# Side-chain changes in a nanobody directed at a VWFA domain

The target was a VWFA domain-containing protein from Sphingomonadaceae, and the sequence used may represent only one of its domains. The site was a largely helical surface, bordered by loops, that mixed acidic, polar and hydrophobic side chains. All structures and binding outcomes described here were computed, not measured.

Target sequence: MNTITLTPETITEYDFVIGLDASGSMASPSTRYPGKTRWQEAQETIFGLASILGQYDTDGIDIVVFGGSVEVHEGVTADKVASIFQARSPRGSTPLAEAIQKIDALNGDGKKAVALIFTDGEPDDRAAAEAAIVSAAGKLEKDEDFTILFVQIGDDAGAAKFLAHLDDGLTSAKFDIVDTISAAEADKLEPIDLINKAIND

Starting nanobody: QVQLVESGGGLVQAGGSLRLSCAASGITISDFYLGWYRQAPGKERELVAGITVIIERSYYADSVKGRFTISRDNAKNTVYLQMNSLKPEDTAVYYCAAIELFGPGNEYWGQGTQVTVSS

Folding the sequences together gives this model.
């Protein structure tokens, strides 16, 4: 097992993608912040991440928004985050499998990649989401070439169980590329430390 | 009607300290993402430090982490930047910003205050 410790110098060797759940359940109250929605909780976290990660990649980060449909936004800087959230209301289904496929497609340049997927619920099709992860892992030469960190917003027990299964239970995958963390725990980490956790699991 | 007024800039020797203040009127700062940004000549404006609304988490550029501290005083409607161990590369115009993350997305910016760090 190889432990990788990212520094400000080495973090530039990675591509970063944010997956953002925009399904109807994200309009629900935040379990941590009274008077706010899960959507607002996610928006604030993503704005902070884009602000810090944009210092390492001045062209911005990629954001894949999935709820009903899946939208890809490339090269997002912190000043563009508000417009993404304003153009879209959380509604509809949770097409996680398609989101993973779009994220995987963004990784075509041969660099190491980390995807941070923010979600509060279970996907439309659990088996399809598993298959998308297994397929992405199967394309890799090395375990460390692609990592998915699921960040769970809210406290839905079914979602937690499903994400734990993706983390630990994909025995047919060539590599174990999934890690999970709650939003509450993720918020205690600096962005570089959160990424270090994801890649060293 | 909305006004952000920075103060506390000036000339200081390397290794010194400054505290910037940004007094807000026309808004309640506890409802806004608050940030300090800086712009050196010929460079783009960059984030120095920010503090979020809901989570109340502070973010810092790597170049200032451990040396600068953002804080706010809601009773005075004022945001601060404590700048310690200043370096010549910290020389810039420093701007206070209040950004409405929810709703229409209004951004309010101060006029800026010059910080010059001599070697």

Residues were numbered sequentially along each chain, not by an antibody convention. In the starting model, the binder's CDR2 lay against target Glu44 and reached toward Asp187 and Glu190. CDR3 met target Gln40, Gln43, Phe47 and Gln86, while CDR1 and several framework residues completed the interface. Each trial altered binder residues in the running best, initially the starting nanobody, and was compared with it.

## 1. Ile55→Gly and Ser58→Val

Together, Ile55→Gly and Ser58→Val were predicted to stabilize the complex. In CDR2, Ile55 had packed against target Tyr33 and Asp187 and formed a backbone hydrogen bond to Glu44, whereas Gly55 only grazed Glu44. Position 58 made no persistent target contact as either residue. The contacts therefore did not explain the gain, and neither change could be credited alone. Both were carried forward.

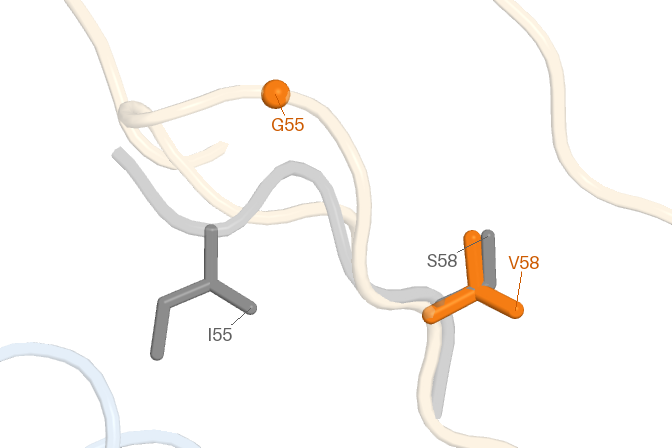
Ile55→Gly and Ser58→Val, with the old binder overlaid on the new pose, old side chains in gray and new in orange; target residues, blue in the close-ups, are too distant to appear here. In every panel, a dashed line is a polar contact in that particular model; the text follows the consensus of the predictions, so the two can differ.

## 2. Thr52→Tyr

When Thr52→Tyr was introduced into the running best, predicted binding weakened. The CDR2 threonine had both packed against and hydrogen-bonded to target Glu44. Tyrosine kept the packing and reached target Gly48, but lost the hydrogen bond, while binder Tyr59 lost contact with Gly48 and Pro191. The larger ring probably crowded its neighbour, and Thr52 was retained.

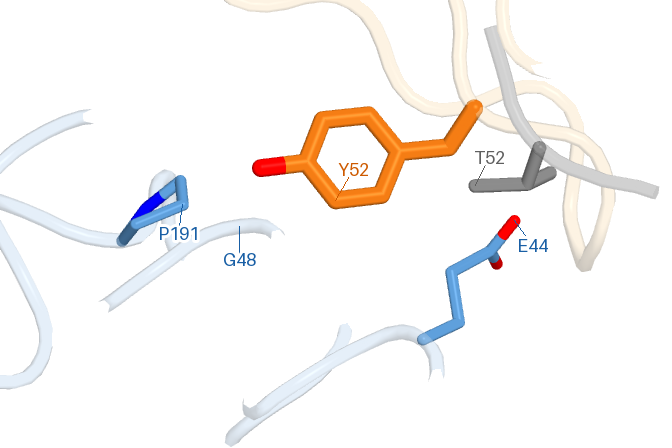
Thr52→Tyr with target Glu44, Gly48 and Pro191.

## 3. Val53→Lys and Ile99→Met

The prediction for Val53→Lys combined with Ile99→Met was a large loss of binding. Val53 in CDR2 had made a backbone hydrogen bond to target Glu44, and Ile99 in CDR3 had rested on target Phe47. The variant could not be placed reliably on the target, so its contacts were uncertain. Both changes replaced a β-branched side chain with a longer, flexible one, and either could have been responsible. Neither was kept.

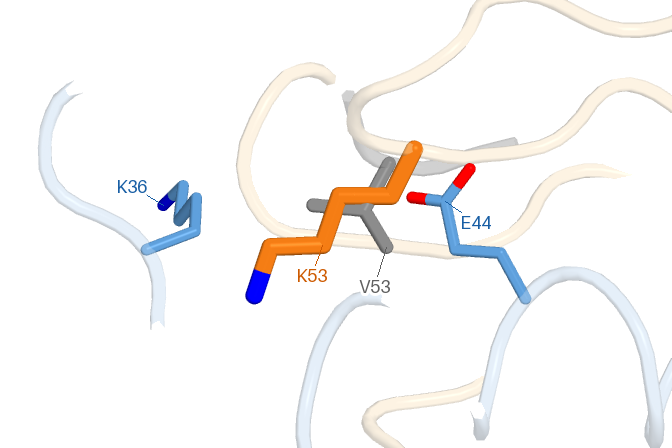
Val53→Lys with target Lys36 and Glu44.

## 4. Gly105→Ser

Modelled binding with Gly105→Ser held at about the same level. The CDR3 glycine had scarcely reached target Gln86, whereas serine formed a hydrogen bond with it. Such a bond may do little more than replace those that both groups would otherwise make with water. The running best kept Gly105.

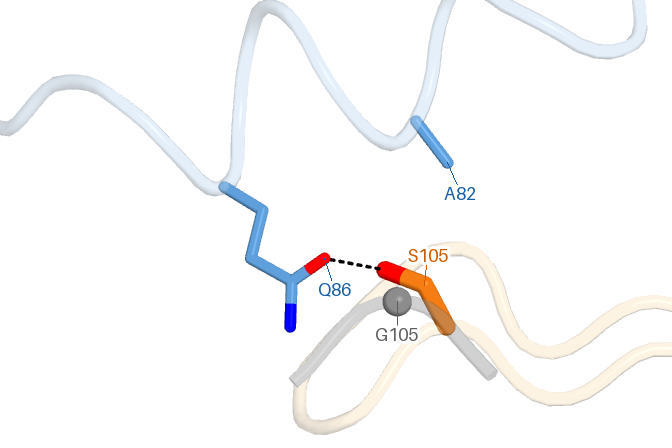
Gly105→Ser with target Ala82 and Gln86.

## 5. Val53→Leu and Phe102→Leu

Swapping in Val53→Leu and Phe102→Leu gave a far weaker predicted binder. Previously, the Val53 backbone had bonded to target Glu44, and Phe102 in CDR3 had packed against target Gln40. No dependable binding pose emerged for the variant. Both positions remained hydrophobic, which suggested that shape mattered at one or both, but this trial could not separate them. The pair was discarded.

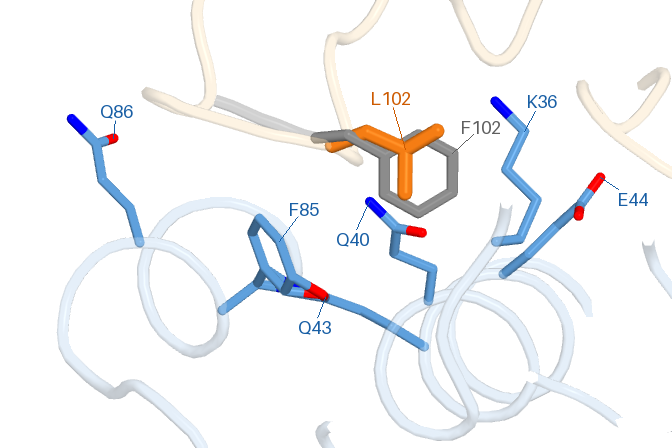
Phe102→Leu with target residues including Gln40, Gln43, Glu44 and Gln86.

## 6. Phe102→Ser

Phe102→Ser strongly destabilized the modelled complex. The packing against target Gln40 disappeared, and serine merely brushed Gln43. Elsewhere, binder Val53 gained packing on target Glu44 and binder Leu101 on Gln43, while binder Thr52 lost its packing on Glu44. A small polar side chain apparently could not replace the broad surface of the ring, so Phe102 stayed.

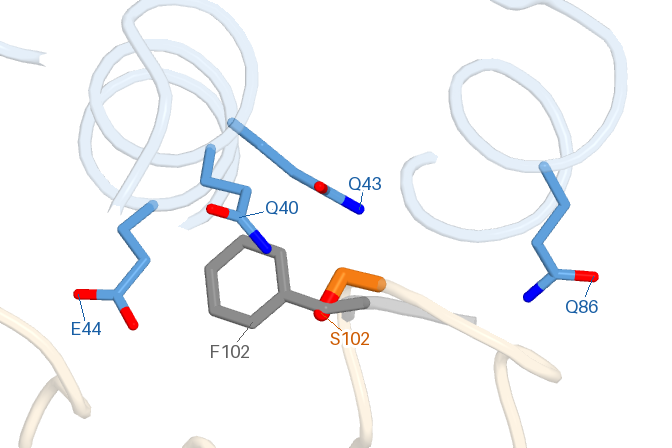
Phe102→Ser with target Gln40, Gln43, Glu44 and Gln86.

## 7. Phe102→Met

With Phe102→Met in the running best, binding was predicted to weaken. Methionine packed against target Gln40 just as phenylalanine had, so the contact partners alone did not account for the loss. A flexible chain may cover the glutamine less effectively than a flat, rigid ring. The change was not adopted.

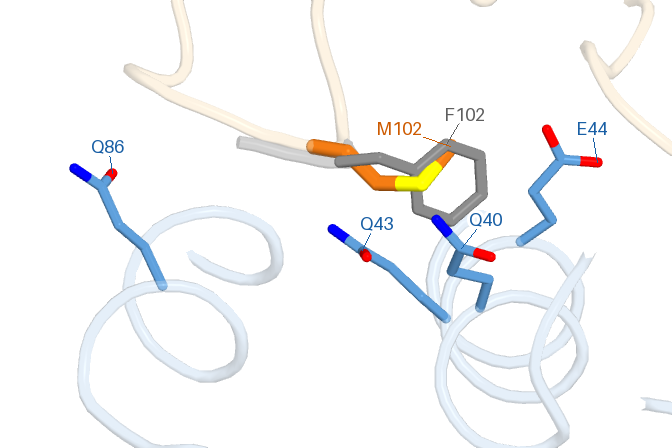
Phe102→Met with target Gln40, Gln43, Glu44 and Gln86.

## 8. Leu101→Phe

The computed result for Leu101→Phe was a loss of binding. Leu101 in CDR3 had packed against target Glu44 and Phe47. Phenylalanine kept Glu44, added packing on Gln40 and Gln43 and made a backbone hydrogen bond to Gln43, but left Phe47. Binder Val53 also lost its backbone bond to Glu44, and binder Glu107 came close to the similarly charged target Asp79. The ring seemed to gain its contacts at the expense of the surrounding fit, and Leu101 remained.

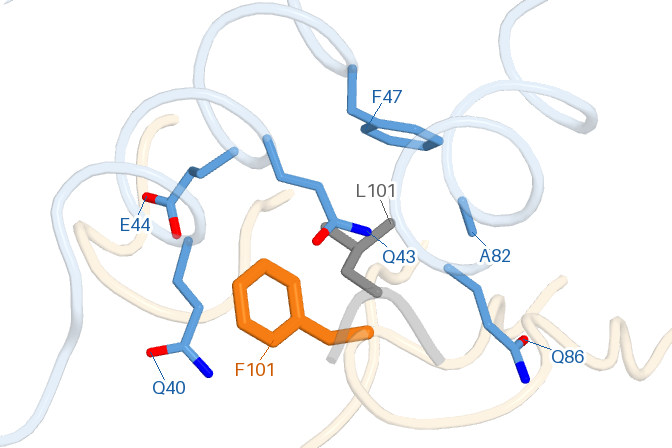
Leu101→Phe with target residues including Gln40, Gln43, Glu44 and Phe47.

## 9. Leu101→Asn

Predicted binding with Leu101→Asn worsened sharply. Where leucine had lain against target Glu44 and Phe47, the asparagine variant had no trustworthy pose from which to read contacts. Asparagine is similar in size but polar, and would be a poor partner for Phe47. Together with the phenylalanine result, this suggested that the position needed both hydrophobicity and a suitable shape. Leucine was again retained.

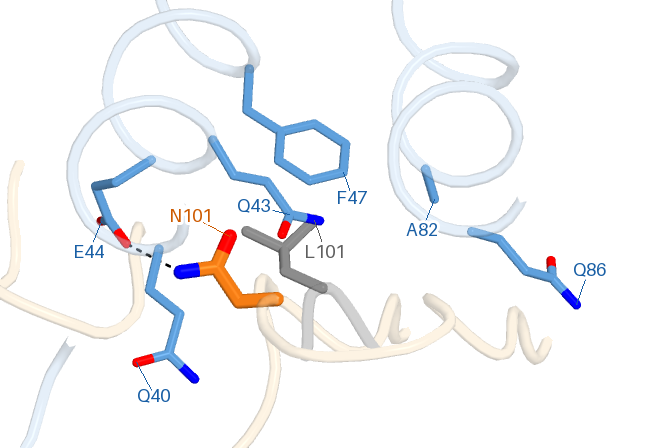
Leu101→Asn with target residues including Gln43, Glu44 and Phe47.

## 10. Phe102→Leu

Swapping in Phe102→Leu alone left the nanobody a weaker predicted binder. Leucine preserved the packing against target Gln40, and binder Val53 and Leu101 gained packing on target Glu44 and Gln43, respectively. As with methionine, the missing ring was a plausible cause, and the change was rejected. The loss was smaller than in trial 5, implying that Val53→Leu had added to the damage there.

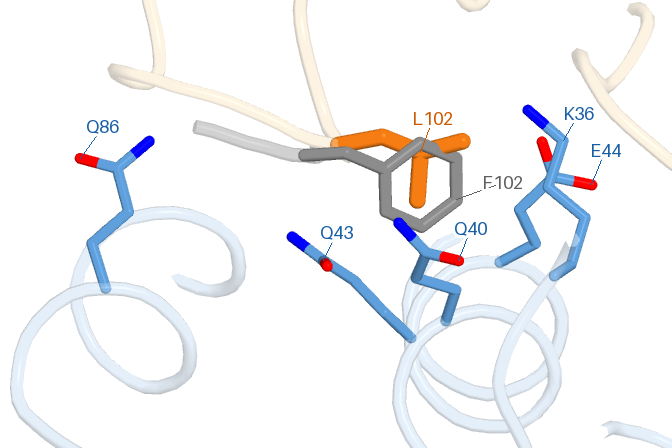
Phe102→Leu with target residues including Lys36, Gln40, Gln43 and Glu44.

## 11. Ile99→Asp

Ile99→Asp was predicted to destabilize the complex severely. Aspartate still lay against target Phe47, as isoleucine had, but the chemistry of that contact was very different. A carboxylate placed against an aromatic ring gives up water with little in return, which probably explained the loss. Ile99 was kept.

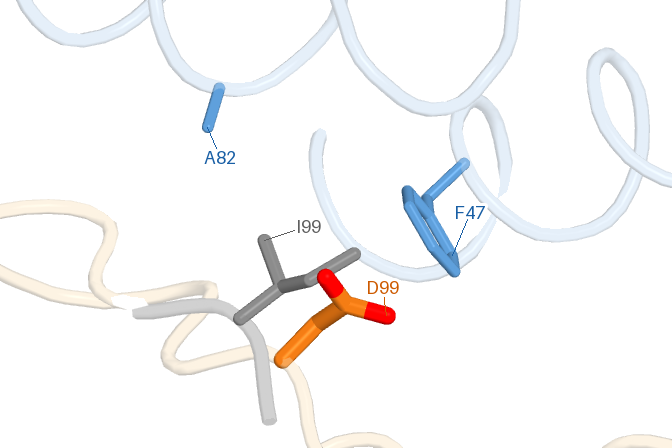
Ile99→Asp with target Phe47 and Ala82.

## 12. Tyr33→Ile and Gly55→Tyr

When Tyr33→Ile and Gly55→Tyr were introduced together, modelled binding was greatly weakened. The binder's Tyr33, in CDR1, had packed against target Phe47, while Gly55 had made only marginal contact with target Glu44. The variant's placement on the target was unreliable. Loss of the aromatic pairing, new bulk in CDR2, or both might have been the cause. Neither change was carried forward.

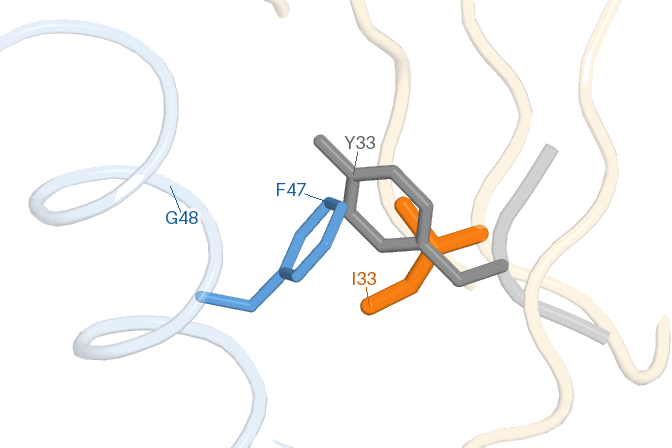
Binder Tyr33→Ile with target Phe47 and Gly48.

## 13. Phe102→Ile

The binding prediction for Phe102→Ile was a loss. Isoleucine maintained the contact with target Gln40, as methionine and leucine had. All three aliphatic replacements thus fell short of phenylalanine, though by less than serine. This ordering suggested that nonpolar bulk supplied part of the benefit and the aromatic ring the rest. The running best was unchanged.

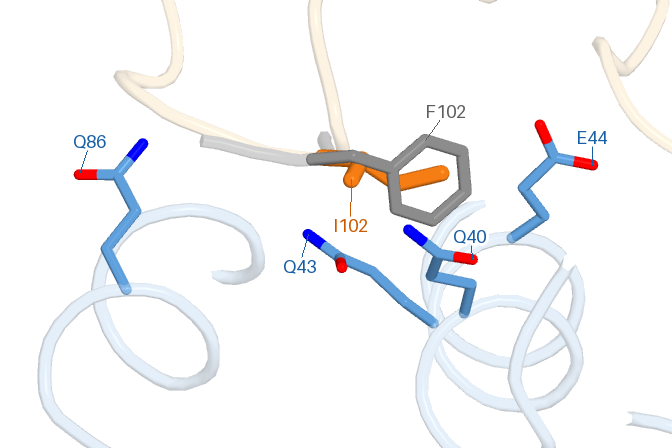
Phe102→Ile with target Gln40, Gln43, Glu44 and Gln86.

## 14. Ile54→Phe

Computed binding with Ile54→Phe improved. Both residues, at this CDR2 position, packed against target Tyr33, Lys36 and Glu44 and made a backbone hydrogen bond to Glu44. Nearby, binder Arg57 moved its salt bridge from target Asp187 to Glu190. Since position 54 kept the same partners, the reason was not evident from the contacts, although a ring may better cover the tyrosine and the nonpolar stem of the lysine. Phe54 joined the running best.

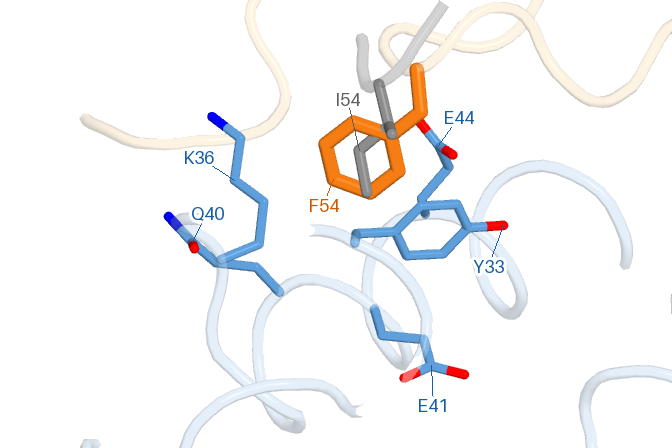
Ile54→Phe with target residues including Tyr33, Lys36, Gln40 and Glu44.

## 15. Glu107→Phe

Swapping in Glu107→Phe produced a stronger predicted binder. The CDR3 glutamate had only just reached target Asp79, whereas phenylalanine packed against both Asp79 and Phe47. The change removed a negative charge near an acidic residue and extended the hydrophobic cover over Phe47, and either effect may have contributed. The gain came despite the loss of the salt bridge between binder Arg57 and target Glu190. Phe107 was adopted.

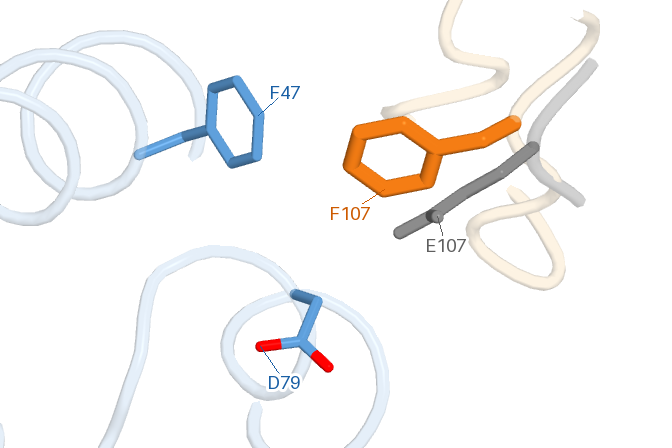
Glu107→Phe with target Phe47 and Asp79.

## The best design and the preferences of the site

The best design combined Ile54→Phe, Ile55→Gly, Ser58→Val and Glu107→Phe. It was predicted to bind far better than the starting nanobody, and its interface was modelled with confidence.

Final nanobody: QVQLVESGGGLVQAGGSLRLSCAASGITISDFYLGWYRQAPGKERELVAGITVFGERVYYADSVKGRFTISRDNAKNTVYLQMNSLKPEDTAVYYCAAIELFGPGNFYWGQGTQVTVSS

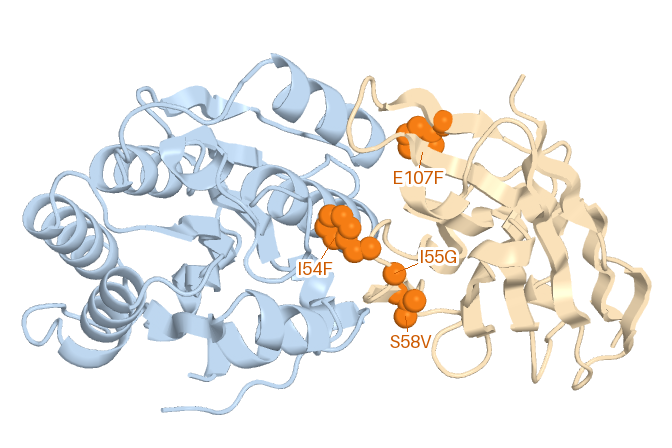
The final complex, with the target in pale blue, the binder in pale orange and side chains that differ from the start as orange spheres.

The predictions favored a binder organized around two target residues, Phe47 and Glu44. Phe47 was best surrounded by hydrophobic side chains, supplied by binder Tyr33, Ile99, Leu101 and Phe107. Glu44 was met by the compact Thr52 and by backbone hydrogen bonds from Val53 and Phe54. Aromatic rings were favored at binder position 54, against target Tyr33 and Lys36, and at position 102, against Gln40 and Gln43. Gly55 and Val58 were supported only as a pair. Binder Leu47, Arg57, Tyr59, Asp62, Lys65 and Gly103 also contacted the target, but were never varied.

The predictions argued against polar or charged side chains at positions 99 and 101, large rings at 52 and 101, and loss of the ring at 102. Longer side chains at 53 were also suspect, although they were tried only alongside other changes. An extra hydrogen bond or contact did not by itself improve predicted binding; what appeared to count was a side chain that suited its partner without displacing its neighbours.